# Designing a nanobody against a Flavobacterium sorting domain protein

The target is a secretion system C-terminal sorting domain-containing protein from Flavobacterium sp., possibly a single domain of it.

Target sequence: MDGISYYPNPVKEELHLTWNLVANKLVKSIYLHDLNGRVLKTYSNLEHTSSYKISFFDYPQGTYLVVVQYNTNEQKTIKIVKK

Starting nanobody, numbered sequentially along the chain: QVQLVESGGGLVQAGGSLRLSCAASGSTDGIVRTGWYRQAPGKQRELVAAIVGGDFIIYADSVKGRFTLSRDNAKNTVYLQMNSLKPEDTAVYYCNVFTERDYWGQGTQVTVSS

The two are predicted to dock like this:
């Protein structure tokens, strides 16, 4: 299983992401991206984790893309609405 | 570590079409975002269209419905089809790839005459 669970969406303050540690497919990095083509935040060195919290407190209302990159260079994109 | 080669710019009359191409080479593993930005004289560089996370495409509002971004993964090439061009689209168009940092092409001039 290589799914990413996330809540809440829409988010007010904190987005919680969780995943299972799977040998040979580890989450390496997470990139927070706005719809103006800008990477707002990079979270790295996540290979020994199974969860992460992203603060949205300081971001304006709108739609954001959370890109989860695995150590295999596969990616999963999650659409998040900040309210 | 990533080299980008743009092509397809030029002079075109308003209402016309152009197709831009960008071929990426080098260390192309792990691309997070790839697409096109543009910069008109005296303005800041702005998004035109980008693919994020492999298959989520975003467009600037000013180009929606007129421009189409596509990708050929086998050739590591992205294309921007620009239809119904307006003089306001005149700019230098830059190919972009983001891995852990931004890589930019040299830029290709697009000029739309009225």
């Amino acid at each position: 299983m290589d799914g990413i669970s996330y809540y809440p969406n829409p988010v007010k303050e904190e987005l919680h992401l969780t995943w299972n540690l799977v040998a040979n497919k580890l989450v390496k990095s997470i990139y927070l991206h706005d719809l103006n083509g800008r990477v707002l935040k990079t979270y790295s060195n996540l290979e020994h984790t199974s969860s992460y919290k992203i603060s949205f407190f300081d971001y304006p209302q709108g739609t954001y893309l959370v890109v989860v990159q695995y150590n295999t260079n596969e990616q999963k994109t999650i659409k998040i609405v900040k309210k | 570590q990533v080299q980008l080669v743009e092509s397809g710019g030029g002079l075109v009359q308003a209402g016309g079409s152009l197709r831009l191409s960008c071929a990426a080479s080098g260390s192309t593993d792990g691309i997070v975002r790839t697409g096109w930005y543009r910069q008109a004289p005296g303005k800041q560089r702005e998004l035109v269209a980008a693919i994020v996370g492999g298959d989520f495409i975003i467009y600037a509002d000013s180009v929606k419905g007129r421009f189409t971004l596509s990708r050929d993964n086998a050739k590591n090439t992205v294309y921007l089809q620009m239809n119904s061009l307006k003089p306001e689209d005149t700019a230098v168009y830059y190919c972009n790839v983001f891995t852990e940092r931004d890589y930019w092409g040299q830029g290709t001039q697009v000029t739309v005459s009225s």

All structures and outcomes here come from computational prediction, and none has been confirmed by experiment.

## D29P/T99K

Problem: How does the starting nanobody respond to D29P in CDR1 and T99K in CDR3?

Solution: The pair is predicted to strengthen binding, and this variant becomes the incumbent, the best design so far. P29 only grazes target N73, as D29 did, and K99 gives up a faint touch on target Y31. Binder R33 also stops packing against target G37. These contacts do not explain the gain. Proline may stiffen CDR1, but neither mutation is tested alone.

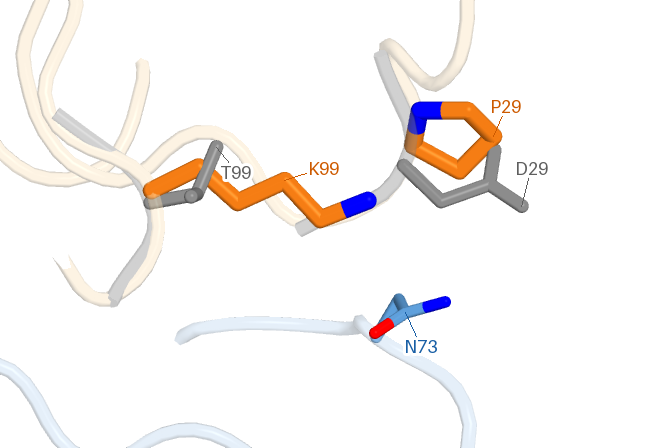
D29P/T99K and target N73, with old side chains in gray, new ones in orange and target residues in blue. These views use one predicted model apiece and draw its polar contacts as dashes; the description keeps to bonds found in a majority of the models.

## F56Y/F98L/E100N

Problem: What follows from combining F56Y in CDR2 with F98L and E100N in CDR3?

Solution: The modelled interaction gets weaker. Y56 keeps the phenylalanine's contacts with target L65, T77 and K79. L98 still reaches target V39 but loses target Y31, which position 100 also stops brushing. Losing the aromatic contact is a plausible cause, though three mutations share the result.

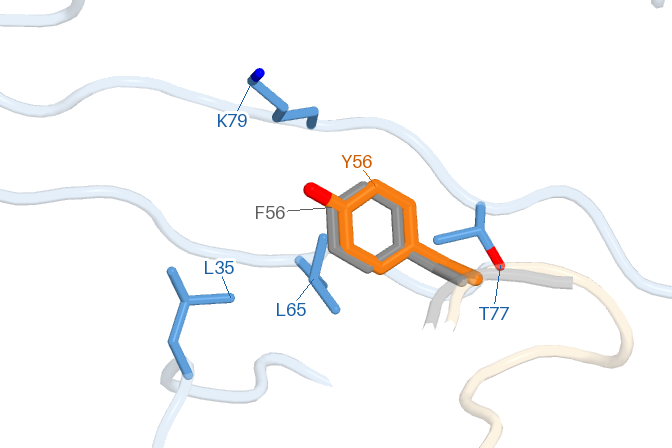
F56Y beside target L35, L65, T77 and K79.

## G30D/R33T/F56Y

Problem: How does the binder fare with G30D and R33T in CDR1, plus F56Y in CDR2?

Solution: This variant is expected to be a weaker binder than the incumbent. Where G30 made a backbone hydrogen bond to target Q69, D30 hydrogen-bonds to and packs against that residue, and adds a salt bridge to target K28. T33 bonds to target H33 in place of the arginine's bond to the backbone of target G37, while Y56 loses target K79.

Binder D55 gains a bond to target T77, and binder I58 reaches target L65. The additions apparently fail to make up for what is lost.

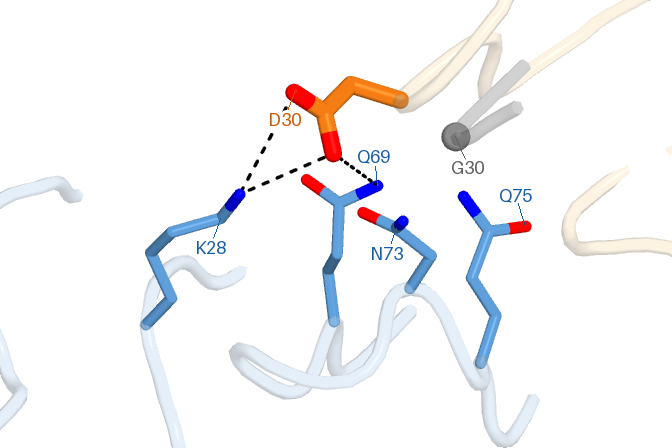
G30D among target K28, Q69, N73 and Q75.

## G30N/R33H/G53Q

Problem: What happens with G30N and R33H in CDR1 and G53Q in CDR2?

Solution: The variant is far inferior by the score, and the model cannot place it reliably. The three original residues all made hydrogen bonds involving backbone atoms: binder G30 to target Q69, R33 to target G37, and G53 to target T77. Such bonds demand precise spacing, which any of these mutations might upset.

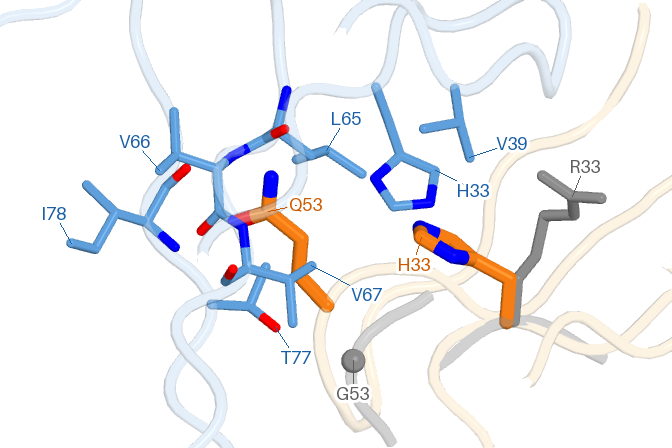
R33H and G53Q laid onto the incumbent's pose, near target H33, V39, L65, V67 and T77.

## I31V/R33N

Problem: What is the effect of two shorter CDR1 side chains, I31V and R33N?

Solution: They are predicted to weaken binding. V31 preserves the backbone hydrogen bond to target Q75, which needs no particular side chain. N33 bonds to target H33 but no longer to the backbone of target G37. As with threonine, limited reach at binder position 33 is the likelier problem.

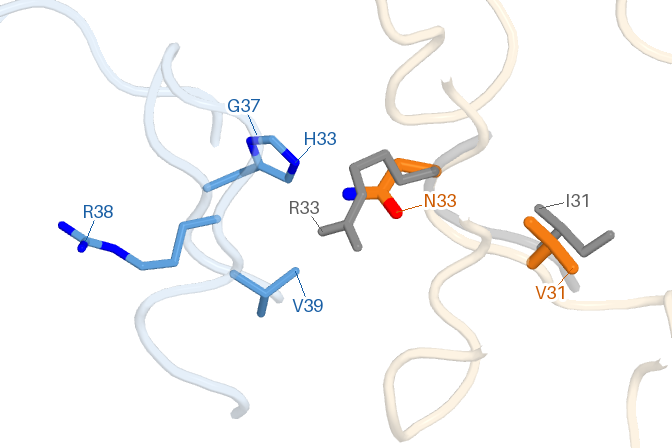
R33N/I31V, shown with target H33, G37, R38 and V39.

## G53Q

Problem: What does G53Q in CDR2 do by itself?

Solution: The modelled interaction gets much weaker, and no dependable pose emerges. Binder G53 hydrogen-bonds through its backbone to T77, on a target strand. Glycine permits close approach and unusual backbone angles, so glutamine may crowd the strand or distort the loop. This mutation alone could account for the outcome of G30N/R33H/G53Q.

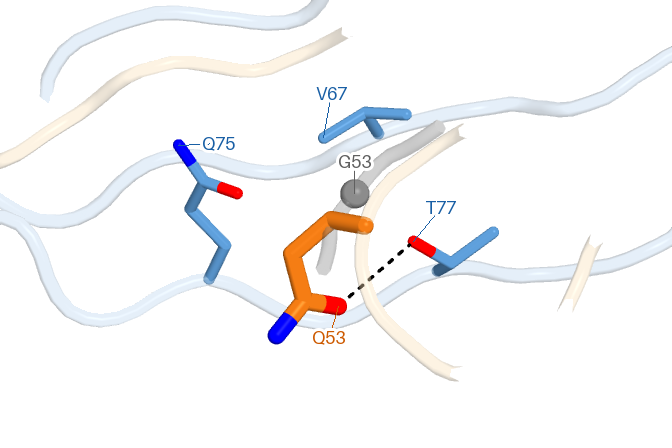
G53Q near target V67, Q75 and T77.

## I58H

Problem: How does histidine compare with isoleucine at CDR2 position 58?

Solution: I58H is predicted to bind far more weakly. H58 packs against target L35, as I58 did, and adds a hydrogen bond to its backbone. Binder R33 even regains its packing on target G37. The contacts alone do not explain the drop, but a flat, polar ring may be a poorer partner for leucine than an aliphatic side chain.

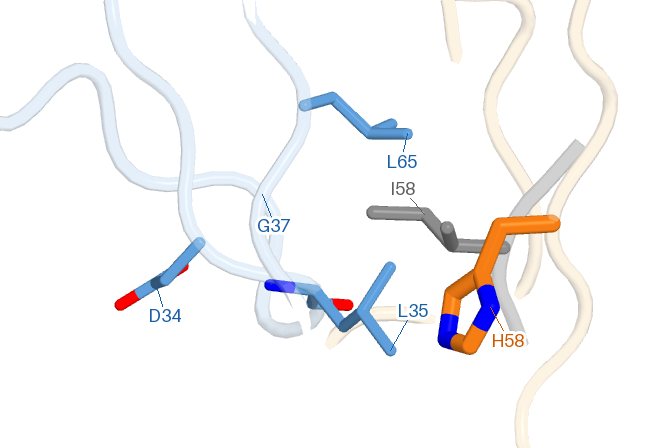
I58H with target D34, L35, G37 and L65.

## V52L/G54D

Problem: Where do V52L and G54D, both in CDR2, leave the design?

Solution: It is expected to be a much weaker binder. L52 keeps the valine's contacts with target H33 and L65, adding target V67 and a backbone bond to target T77. D54 packs on target Q75 and bonds to its backbone, where glycine hardly touched.

Elsewhere, binder R33 packs on target G37, and binder framework residue Y37 moves its hydrogen bond from the backbone of target G37 to that of N36. The switch suggests that the bulkier loop shifts the whole nanobody.

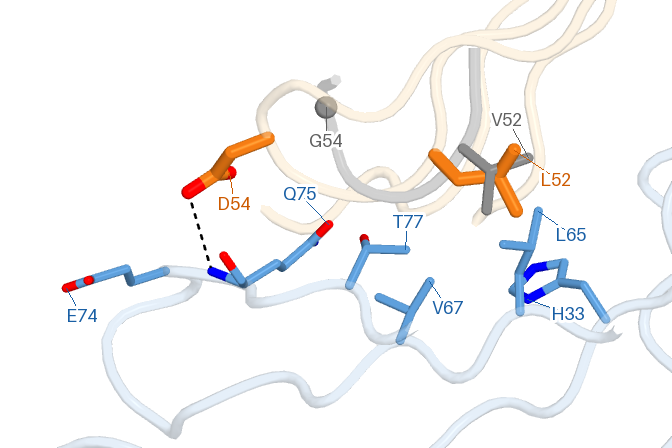
V52L/G54D against target H33, L65, V67, Q75 and T77.

## F98L

Problem: What does F98L in CDR3 do without accompanying mutations?

Solution: The variant is inferior to the incumbent by the score. Binder F98 packs against target Y31 and V39, whereas leucine retains only V39. Hydrophobicity alone therefore seems insufficient here, and a broad ring is probably needed to span both partners.

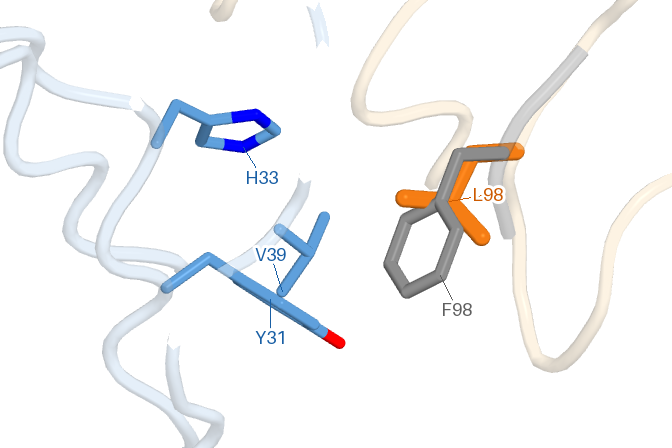
F98L facing target Y31, H33 and V39.

## V52L/F56M

Problem: How does CDR2 behave when V52L is paired with F56M?

Solution: The pair is predicted to weaken binding sharply. L52 again extends to target V67, while M56 keeps target L65 and T77 but lets go of K79. Binder R33 gains packing on target G37, yet binder Y37 once more loses its bond to that backbone. The recurring loss casts suspicion on V52L without clearing F56M.

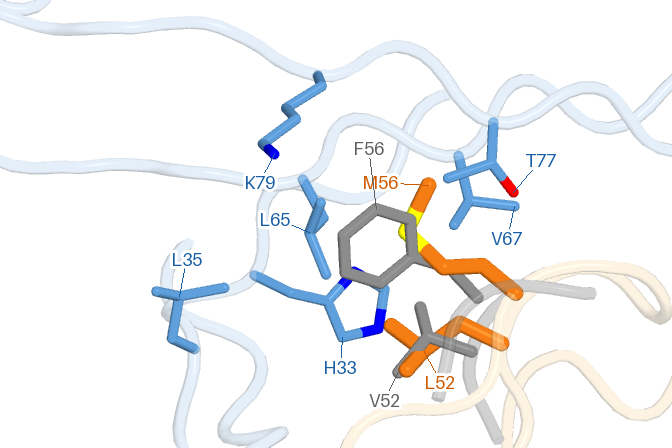
V52L/F56M with target H33, L65, V67, T77 and K79.

## R33Y

Problem: What comes of placing an aromatic residue in CDR1 with R33Y?

Solution: The variant is far inferior by the score, and its pose is uncertain. Binder R33 has a long, flexible chain whose tip can donate a hydrogen bond to the backbone of target G37. A rigid tyrosine may be unable to follow the same path, though without a trustworthy structure this remains a guess.

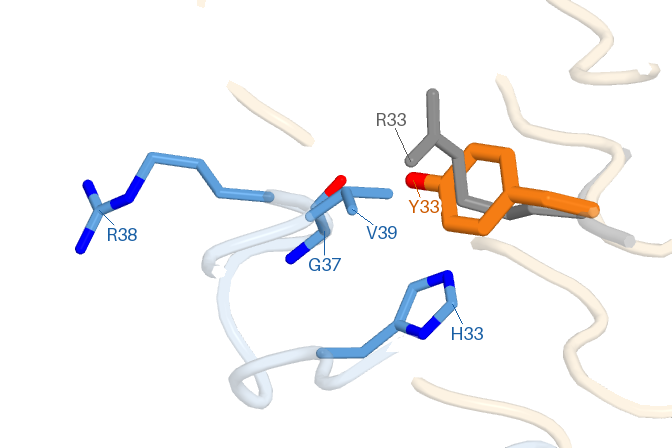
R33Y laid onto the incumbent's pose, near target H33, G37, R38 and V39.

## R33I

Problem: And what of an aliphatic residue at the same CDR1 position, R33I?

Solution: The modelled interaction gets much weaker. I33 packs against target H33, but its side chain cannot form the hydrogen bond to target G37. Together with R33Y, this suggests that the position needs both reach and a well-placed donor.

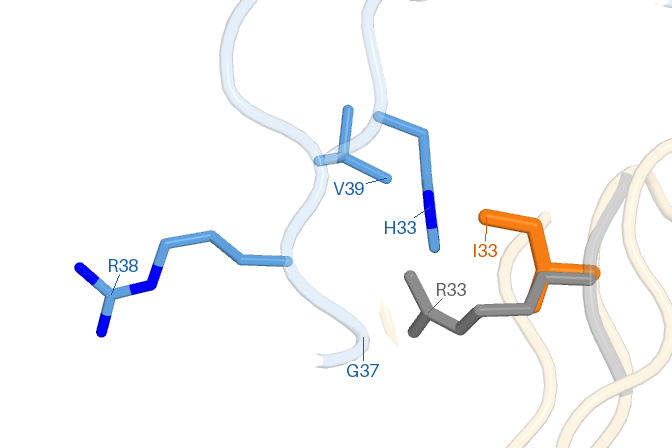
R33I beside target H33, G37, R38 and V39.

## F56V

Problem: What happens when F56V replaces a CDR2 ring with a small branched side chain?

Solution: The variant is predicted to bind more tightly and becomes the incumbent. V56 still packs on target L65 and T77, and drops the contact with K79, which appears dispensable. The contacts give no direct reason for the gain. A compact nonpolar group may simply sit more comfortably against these strands.

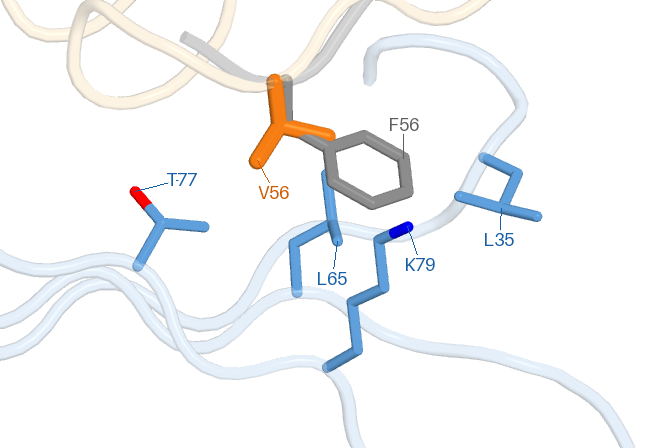
F56V with target L35, L65, T77 and K79.

## V52L

Problem: With V56 in place, what does V52L do alone in CDR2?

Solution: It is predicted to weaken binding greatly. L52 keeps target H33 but trades L65 for V67. In the binder framework, Y37 loses its hydrogen bond to target G37, and L47 loses its packing on the same residue. All three V52L variants break that bond, suggesting that one extra carbon levers the framework away from the target loop.

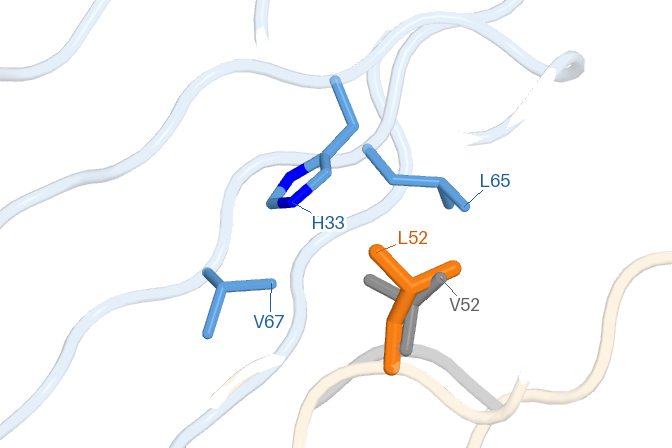
V52L among target H33, L65 and V67.

## G54E/F98T

Problem: How do G54E in CDR2 and F98T in CDR3 act together?

Solution: The variant is expected to be a far weaker binder, with no reliable docking arrangement. Binder G54 only skimmed target Q75, and glutamate could bring unwelcome bulk and charge near target E74. Threonine removes the ring that covered target Y31 and V39. Either mutation could be responsible.

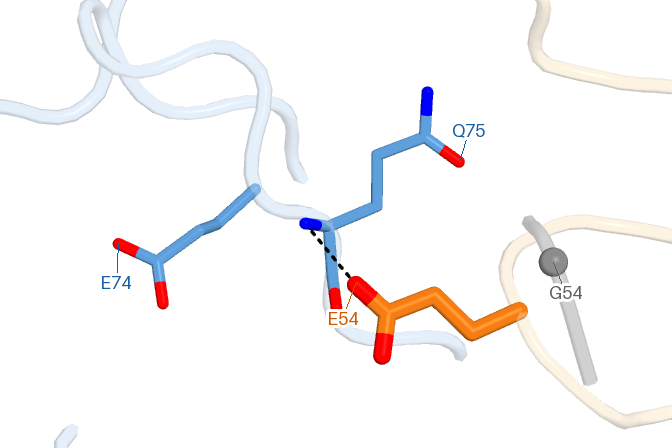
G54E near target E74 and Q75.

## V32I/F98Y/D102E

Problem: What is the outcome of V32I in CDR1 with F98Y and D102E in CDR3?

Solution: The variant is superior by the score and takes over as the incumbent. I32 keeps the valine's contact with target Y31 but loses V67. Y98 covers target Y31 and V39 just as phenylalanine did, and position 102 has no lasting contact before or after. No new contact explains the gain, and no single mutation can be credited, though keeping a ring at 98 fits the lesson of F98L.

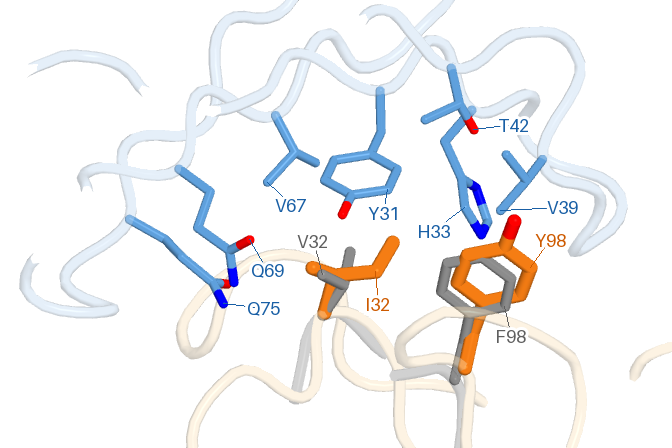
V32I and F98Y around target Y31, V39 and V67.

## V56D/Y98F

Problem: What results from V56D in CDR2 together with Y98F, a reversion in CDR3?

Solution: The modelled interaction gets far weaker. D56 packs on target T77 and hydrogen-bonds to it, but abandons target L65. F98 keeps both of the tyrosine's partners. Binder R33 loses its bond and packing with target H33 and packs on target G37 instead, while binder Y37 stops packing there.

Since earlier incumbents carried F98, a charge beside the hydrophobic target L65 is the likelier cause, although it is not isolated.

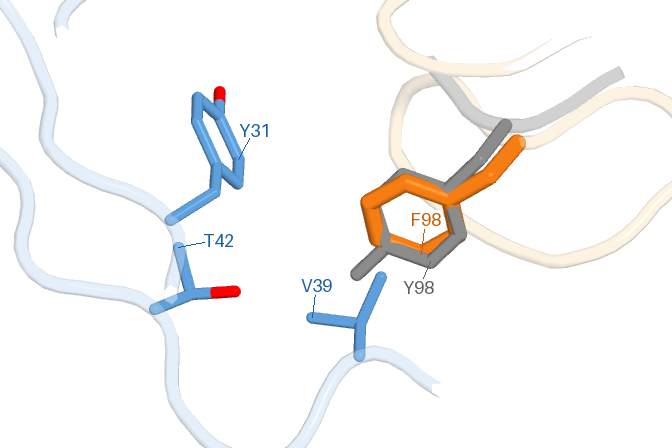
Y98F beside target Y31, V39 and T42.

## R33N/I58L

Problem: How does the incumbent respond to R33N in CDR1 and I58L in CDR2?

Solution: The variant is predicted to bind much more weakly. N33 still packs on target H33 but loses the arginine's hydrogen bonds to both H33 and the G37 backbone. L58 adds target L65 to its contact with L35, and binder I32 picks up target H33. Meanwhile, binder Y37 and L47 both stop packing on target G37. The loosened hold on this loop echoes other R33 replacements, but I58L may contribute.

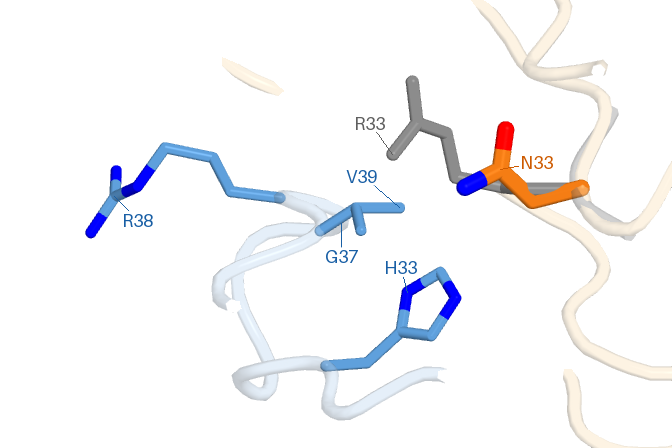
R33N with target H33, G37, R38 and V39.

## What this target wants from a binder

The best design overall carries D29P/V32I/F56V/F98Y/T99K/D102E. It is expected to be a much stronger binder than the starting nanobody, and its interface is modelled with confidence.

Final sequence: QVQLVESGGGLVQAGGSLRLSCAASGSTPGIIRTGWYRQAPGKQRELVAAIVGGDVIIYADSVKGRFTLSRDNAKNTVYLQMNSLKPEDTAVYYCNVYKEREYWGQGTQVTVSS

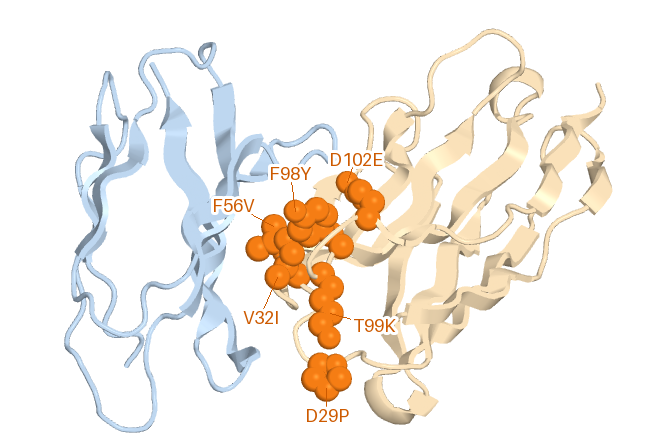
The final complex, with the target in pale blue, the binder in pale orange and the side chains that differ from the start as orange spheres.

The predictions favor a firm hold on the target loop from L35 to G37. Binder R33 reaches the G37 backbone and also engages target H33, and every variant replacing it scores lower. Binder Y37 bonds to the same backbone, L47 packs on target N36 and G37, and aliphatic I58 rests on target L35.

On the target strands, the models favor compact nonpolar side chains: binder V52 against target H33 and L65, and V56 against L65 and T77. Binder position 98 does best with an aromatic ring spanning target Y31 and V39, with I32 also touching Y31. The backbones of binder G30 and I31 add hydrogen bonds to target Q69 and Q75.

The predictions argue against leucine at binder positions 52 and 98, glutamine in place of G53, and histidine at 58. Acidic residues at 54 and 56 also look unfavorable, though they appear only alongside other mutations. Across these models, extra contacts count for less than a close fit that preserves the hold on target G37.